# A nanobody against the β-sheet of LSm3

The nanobody covered a mostly β-strand surface of the U6 snRNA-associated Sm-like protein LSm3. Methionine, isoleucine and tyrosine side chains formed a hydrophobic patch there, bordered by arginines and acidic residues.

Target: MGDKSNGNQERGQIAQPLDLVRLSLDERIYVKMRGDRELRGVLHAYDQHMNMILGEVEEIATIVDLDSPNPDQVQKVSRNIDMMYVRGDGVILVSPPMKA

Starting nanobody: EVQLQASGGGFVQPGGSLRLSCAASGYLSPDKAVGWFRQAPGKEREFVSAIVRSDDDTTYYADSVKGRFTISRDNSKNTVYLQMNSLRAEDTATYYCAPIGESGSSGYGGSYNYWGQGTQVTVSS

Predicted starting complex, target first:
Amino acid sequence: MGDKSNGNQERGQIAQPLDLVRLSLDERIYVKMRGDRELRGVLHAYDQHMNMILGEVEEIATIVDLDSPNPDQVQKVSRNIDMMYVRGDGVILVSPPMKA
Amino acid sequence: EVQLQASGGGFVQPGGSLRLSCAASGYLSPDKAVGWFRQAPGKEREFVSAIVRSDDDTTYYADSVKGRFTISRDNSKNTVYLQMNSLRAEDTATYYCAPIGESGSSGYGGSYNYWGQGTQVTVSS
């Protein structure tokens, strides 16, 4: 029997990352990737290595844009991707959506 | 670069079977993920199945089709198949295949928002 009643009390550290992913199936999740990339998308499928299929993905990448109106700032660029395969070896952090 | 073309749709009675084909018009990298999606009128596009890495043929399925649909790949023909068994009225939709972008790719290779032509599957109740 899992410790479901204390899950929110342990939100700063996920004890079992795959359990978090399993509970997030068909929900919109946040994925922090290596290389300054962040993803938000609907989790359609996953496996034991945290490889994931995400849909309706918003990818945010950090870049330097020399033509920006704010030249001293690093720019975040977003793009929308209908479907993305995420390799588990590139995942730093997975965060579920906040409960309503 | 690579265009994927879905075909093989048709009319079928509940409980019947169909096999859809997704043919690539050029070189399809063995590591390129390919997915099947569907959209019924008035509904949003829905994930059906995906196949990744041709030498391992790792496969994924939406819960609504597990046990009834099987995705497979023939790299010698640059073709991905979706075998659909035990079809139900709720499987009626236009089915699309598309390459799935891989995380960690360059910005040029990571976006496949192109859906191409679909193939209609109609399951009559």

Every structure and outcome here came from a computer prediction, and none was measured in the laboratory. Numbering is sequential along each chain and follows no antibody scheme.

At the start, the binder's third complementarity-determining loop (CDR3) lay along target Met83 to Arg87, while its framework residues Phe37, Phe47 and Tyr60 rested on the neighbouring sheet. Each trial made substitutions in the baseline, the best binder so far.

## CDR2 and CDR3 around target Tyr85

Trial 1 changed Val52 to Leu, Ser111 to Gly and Asn113 to Asp, and predicted binding was weaker. Val52 had rested on target Tyr85, Ser111 had grazed target Arg79 to Ile81, and Asn113 had hydrogen-bonded to the backbone of target Asn80 and Asp82. The variant could not be placed reliably, so the cause stayed unclear.

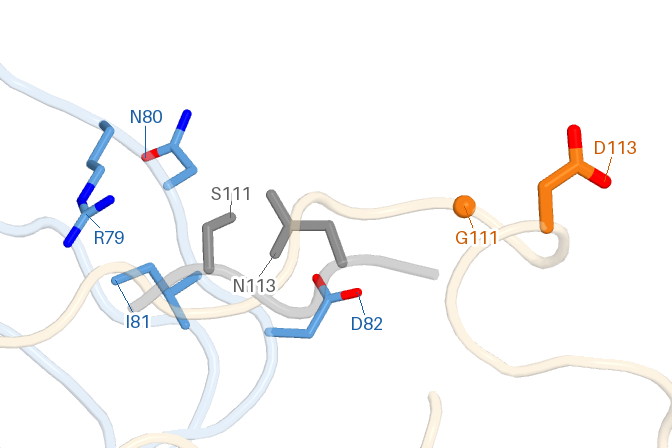
Asn113 to Asp and Ser111 to Gly are overlaid on the baseline pose, with old side chains gray, new ones orange and target Arg79 to Asp82 blue. Here and below, any dashes link polar atoms that lie close in one sampled model; some don't hold up in repeat predictions, and the text doesn't count them.

Trial 2 combined Gly101 to Met, Glu102 to Tyr and Ser103 to Leu, making the design less likely to bind, by the model. The original segment had paired with target Met83 and Tyr85 through backbone hydrogen bonds, and Ser103 had also bonded to the target's Arg87 backbone. Three larger side chains together may have disturbed this pairing, though no dependable structure showed it.

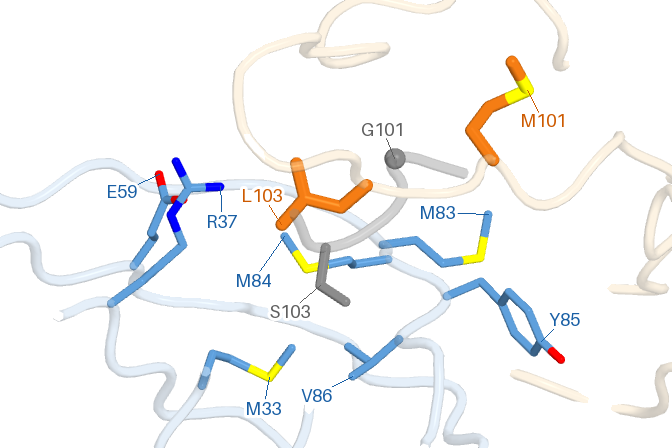
Ser103 to Leu and Gly101 to Met appear with target Arg37 and Met83 to Val86.

In trial 3, Val52 to Leu and Ser105 to Trp weakened predicted binding. Both added bulk, one against target Tyr85 and the other where serine had only brushed target Arg37. The new pose was too uncertain to implicate either.

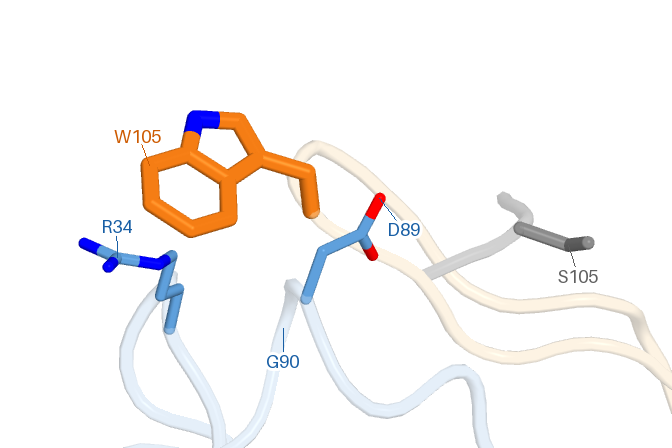
Ser105 to Trp is overlaid on the baseline pose near target Arg34, Asp89 and Gly90.

Trial 4 introduced Glu102 to Asp, Ser103 to Asn and Gly110 to Ala, leaving predicted binding about the same. The binder shifted: Asp102 only skimmed target Met84 and Tyr85, Asn103 exchanged serine's hydrogen bonds for ones to target Arg37 and Arg79, and Ala110 made no lasting contact. Binder Trp115 lost target Asp82, perhaps offset by new packing on target Ala45 and Ile53.

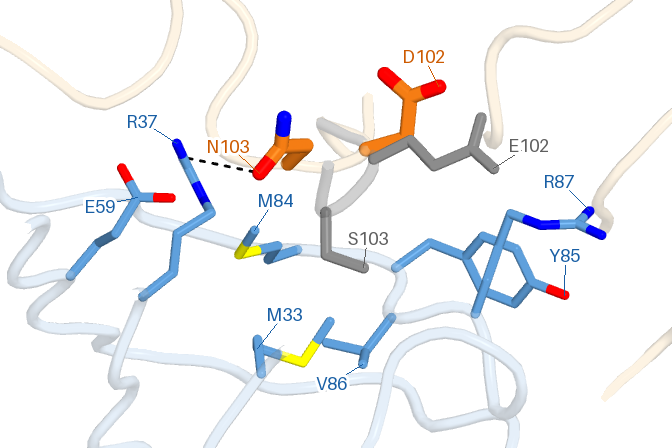
Ser103 to Asn and Glu102 to Asp appear with target Arg37 and Met84 to Arg87.

With Val52 to Lys, Arg53 to Leu and Asn113 to Asp in trial 5, predicted binding was far weaker. Leucine removed a positive charge near target Arg87, but lysine put one where valine had met target Tyr85, and aspartate added a negative charge beside target Asp82. Either new charge might have been costly, but no reliable pose was available to check.

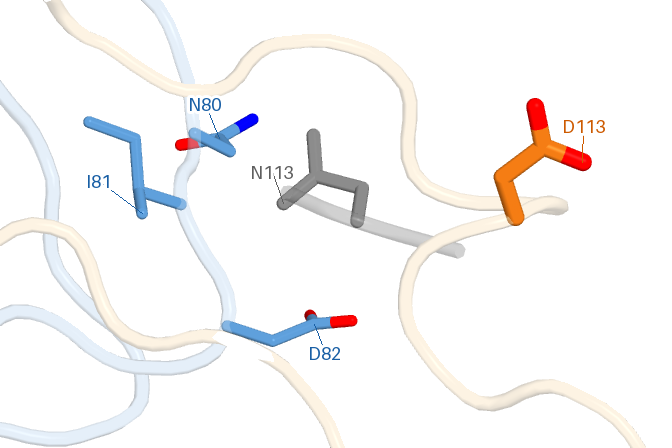
Asn113 to Asp is overlaid on the baseline pose beside target Asn80 to Asp82.

## The hydrophobic patch and its rim

Trial 6 changed Val52 to Leu, Ile100 to Val and Gly110 to Tyr, and the model judged binding less likely. Ile100 had nestled against target Met83, Met84 and Tyr85, whereas Gly110 had only grazed target Arg79 and Ile81. Reshaping two residues on the patch may have spoiled the fit, although the new contacts were unresolved.

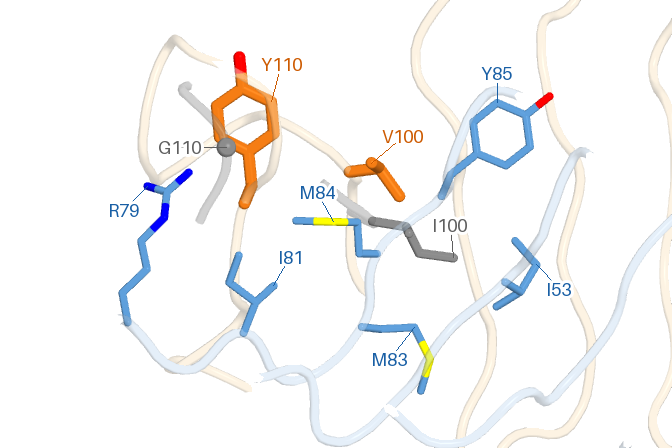
Ile100 to Val and Gly110 to Tyr are overlaid on the baseline pose near target Arg79, Ile81 and Met83 to Tyr85.

Ile100 to Trp, Glu102 to Asp and Gly107 to Asp gave weaker predicted binding in trial 7. Glu102 had lain against target Tyr85 and Arg87, and Gly107 had brushed target Arg37. No trustworthy pose emerged, but Asp102 had been tolerated in trial 4, so suspicion fell on the bulky tryptophan or on Asp107.

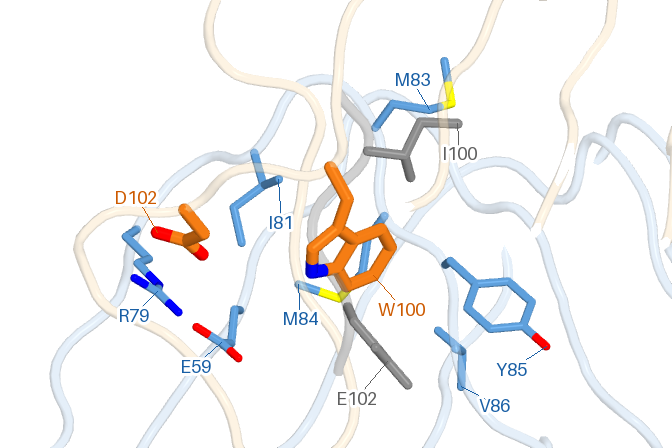
Ile100 to Trp and Glu102 to Asp are overlaid on the baseline pose beside target Met83 to Val86.

Trial 8 made Gly101 to Lys, Ser106 to Thr and Gly107 to Val, with little change in predicted binding. Lys101 kept glycine's backbone bonds and added packing against target Ile81, perhaps balanced by repulsion from target Arg79. Thr106 and Val107 hardly reached that arginine.

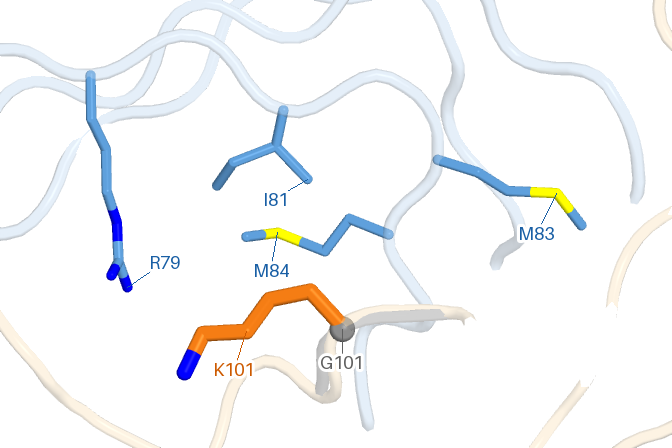
Gly101 to Lys appears with target Arg79, Ile81, Met83 and Met84.

After Arg53 to Leu and Ser103 to Thr in trial 9, the design was about as likely to bind, by the model. Leucine removed the like-charge pairing with target Arg87, but Thr103 lost serine's hydrogen bonds, and binder Asn113 and Trp115 lost contacts with target Asp82. These effects may have cancelled.

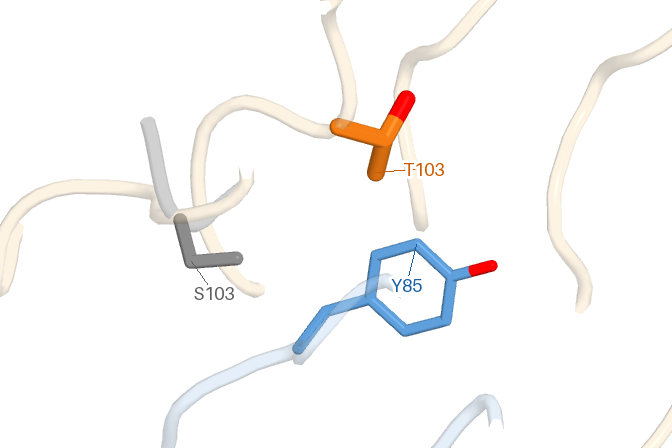
Ser103 to Thr appears by target Tyr85, with the old binder overlaid on the new pose.

Trial 10 brought Ala50 to Met, Val52 to Ala and Ser105 to Ile, and predicted binding weakened. Ala50 and Ser105 had lightly touched target Ile53 and Arg37, respectively. Methionine may have crowded the sheet, or Ala52 may have covered less of target Tyr85, but the variant's placement was uncertain.

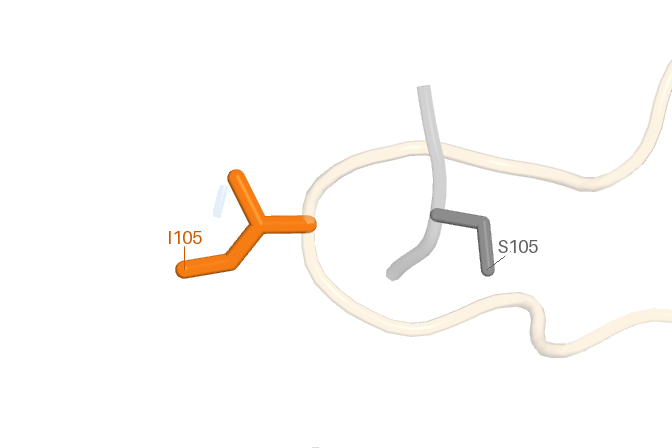
Ser105 to Ile is overlaid on the baseline pose, with no target residue close enough to draw.

In trial 11, Val52 to Phe and Ile100 to Trp made binding less likely, by the model. Both original side chains had leaned on target Tyr85. Two large aromatics plausibly overfilled that space, though the model settled on no pose.

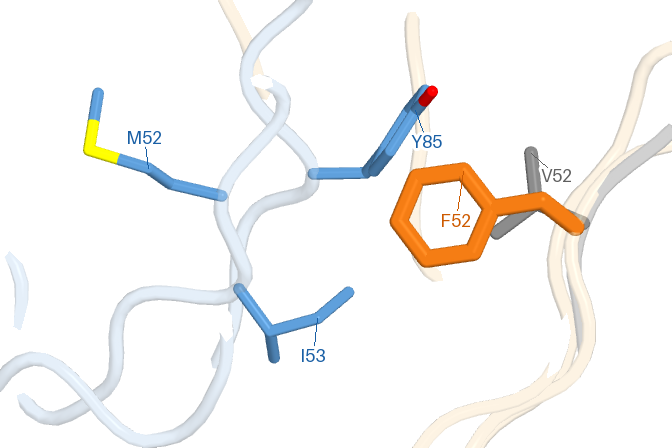
Val52 to Phe is overlaid on the baseline pose near target Met52, Ile53 and Tyr85.

Trial 12 paired Gly110 to Tyr with Asn113 to Asp, and predicted binding held roughly steady. Tyr110 just reached target Arg79, Asp113 lost asparagine's hydrogen bonds, and binder Tyr108 gained packing on target Arg37. This tolerance suggested that other substitutions had driven the losses in trials 1, 5 and 6, all of which altered Val52.

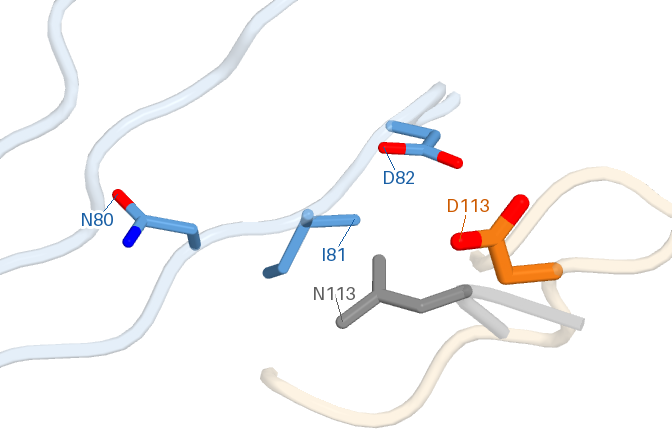
Asn113 to Asp appears with target Asn80, Ile81 and Asp82.

Val52 to Ile and Ile100 to Tyr, in trial 13, left predicted binding weaker. Both contacts with target Tyr85 were again enlarged together, and again the binder could not be positioned with confidence. Crowding was a reasonable guess, but neither substitution was tested alone.

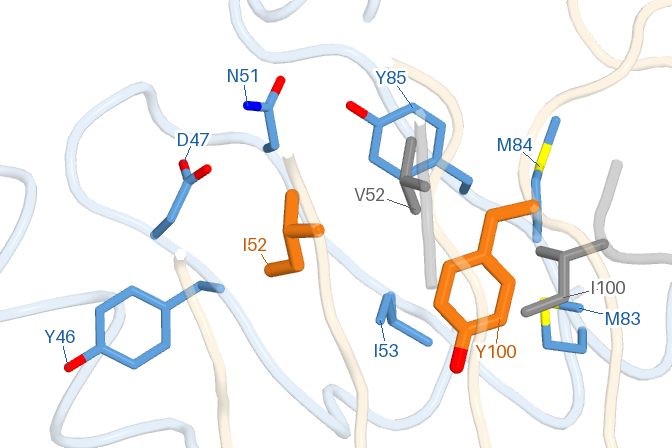
Ile100 to Tyr and Val52 to Ile appear with target Ile53 and Met83 to Tyr85.

## Along the paired strand

Trial 14 changed Val52 to Met, Arg53 to Gln and Gly101 to Tyr, and predicted binding was essentially unchanged. Flexible Met52 preserved the contact with target Tyr85, while Gln53 had no steady partner. Tyr101 kept the backbone bonds, lay against target Arg79, Ile81 and Met84, and hydrogen-bonded to that arginine. The contacts did not explain why this brought no gain, and the starting design remained the baseline.

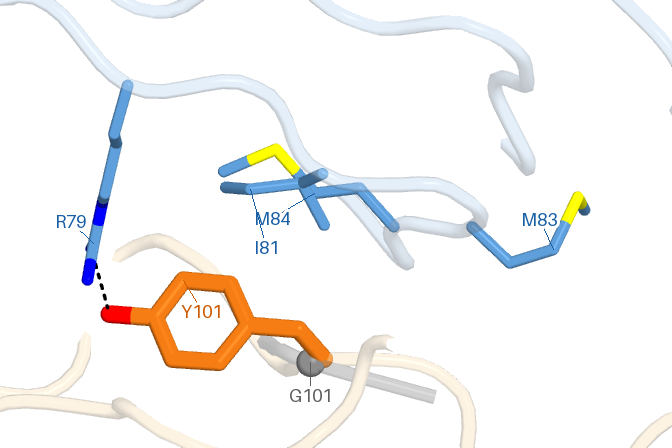
Gly101 to Tyr appears with target Arg79, Ile81, Met83 and Met84.

Trial 15 combined Thr58 to Val, Gly101 to Pro and Gly110 to Ser, and predicted binding was stronger. Val58 grazed target Asp47 as threonine had, and Ser110 made no lasting contact. Proline, lacking an amide hydrogen, lost the backbone bond to target Met83 but kept the one to Tyr85. Replacing two glycines may have stiffened the loop, although the contacts alone did not explain the gain. All three substitutions entered the baseline.

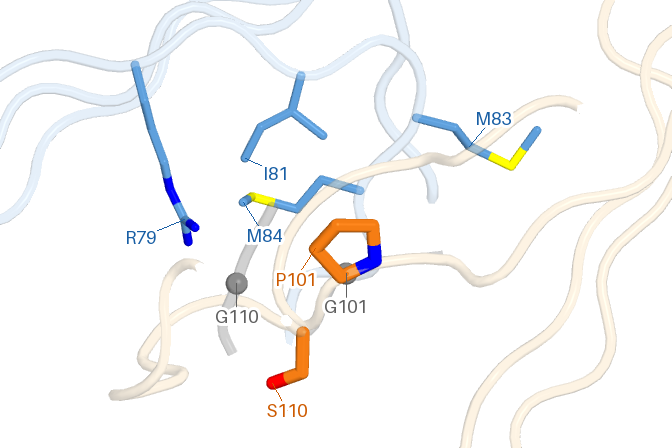
Gly101 to Pro and Gly110 to Ser appear with target Arg79, Ile81, Met83 and Met84.

In trial 16, Val58 to Ile and Ser103 to Arg made the design more likely to bind, by the model. Ile58 lightly touched target Asp47, Asn51 and Tyr85. Arg103 formed a salt bridge with target Glu59, lay along target Arg37 and Met84, and made backbone bonds to target Tyr85 and Arg87. Binder Ser105 also gained a hydrogen bond to target Asp89. These contacts probably outweighed repulsion from target Arg37 and Arg79, and both substitutions were carried forward.

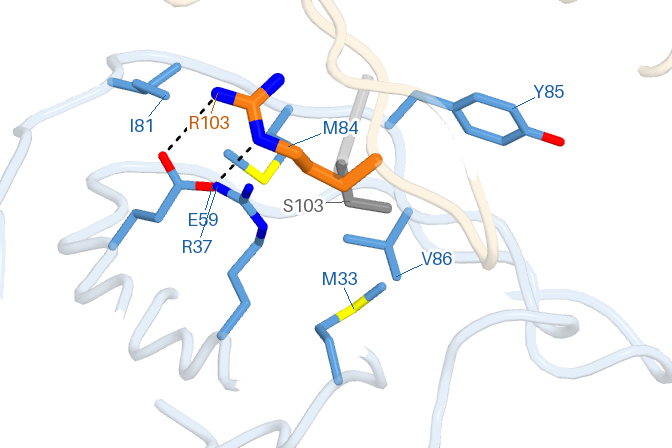
Ser103 to Arg appears with target Arg37, Glu59, Met84 and Tyr85.

Trial 17 introduced Ile100 to Val, Tyr108 to Asp and Asn113 to Trp, and predicted binding was much weaker. Val100 still met target Met83 to Tyr85, though with one carbon fewer. Asp108 lost tyrosine's light contact with target Arg37, and Trp113 lost asparagine's bonds, which in this baseline went to the backbone of target Asp82 and Met83. Thinner packing and lost contacts could both have contributed.

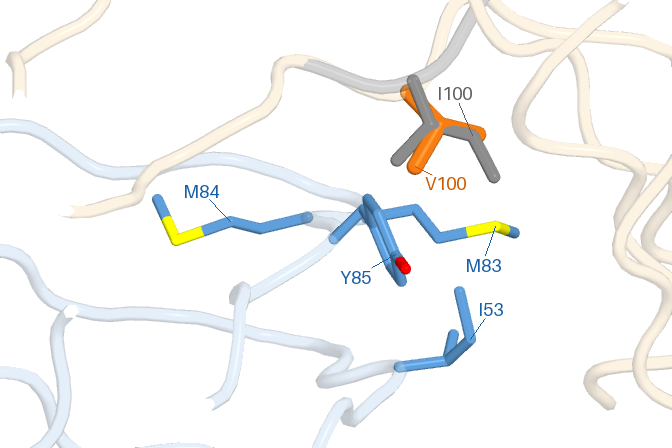
Ile100 to Val appears with target Ile53 and Met83 to Tyr85.

With Ala33 to Gly, Val52 to Gln and Pro101 to Val, trial 18 produced a design far less likely to bind, by the model. Gly33 lost a slight contact with target Tyr85, and Gln52 set a polar side chain against that ring. Val101 restored the backbone bond to target Met83, but binder Ser105 and Asn113 lost bonds to target Asp89 and Met83, respectively. A looser loop or poorer hydrophobic contact may have been responsible.

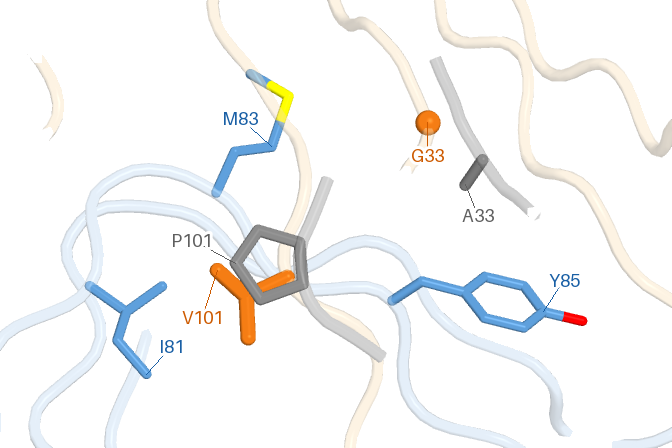
Pro101 to Val and Ala33 to Gly appear with target Ile81, Met83 and Tyr85.

## The whole interface

The best design came from trial 16 and carried Thr58 to Ile, Gly101 to Pro, Ser103 to Arg and Gly110 to Ser. Its predicted binding was far stronger than the starting nanobody's, and its interface was modelled with moderate confidence.

Final nanobody: EVQLQASGGGFVQPGGSLRLSCAASGYLSPDKAVGWFRQAPGKEREFVSAIVRSDDDITYYADSVKGRFTISRDNSKNTVYLQMNSLRAEDTATYYCAPIPERGSSGYGSSYNYWGQGTQVTVSS

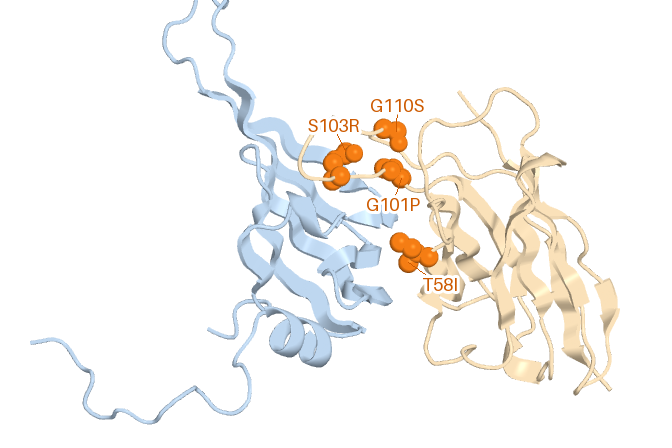
The final complex shows the target in pale blue and the binder in pale orange, with side chains that differ from the start as orange spheres.

The predictions favored a binder that covered target Ile53 and Met83 to Tyr85 with framework aromatics (Phe37, Phe47 and Tyr60) and medium-sized hydrophobic side chains (Val52 and Ile100). Every variant replacing Ile100 had weaker predicted binding, as did every one replacing Val52 except the one with methionine, though these substitutions always came with others. At the rim, binder Arg45 and Trp115 held target Asp82, and binder Glu102 formed a salt bridge with target Arg87.

Along the strand, the model favored backbone pairing with target Tyr85, a rigid proline at binder position 101, and a long, positive arginine at 103 that reached target Glu59, although neither substitution was tested alone. Extra contacts from large side chains at 101 brought no evident benefit. The predictions argued against aromatic, shortened or polar side chains at binder position 52, and against either enlarging or trimming Ile100.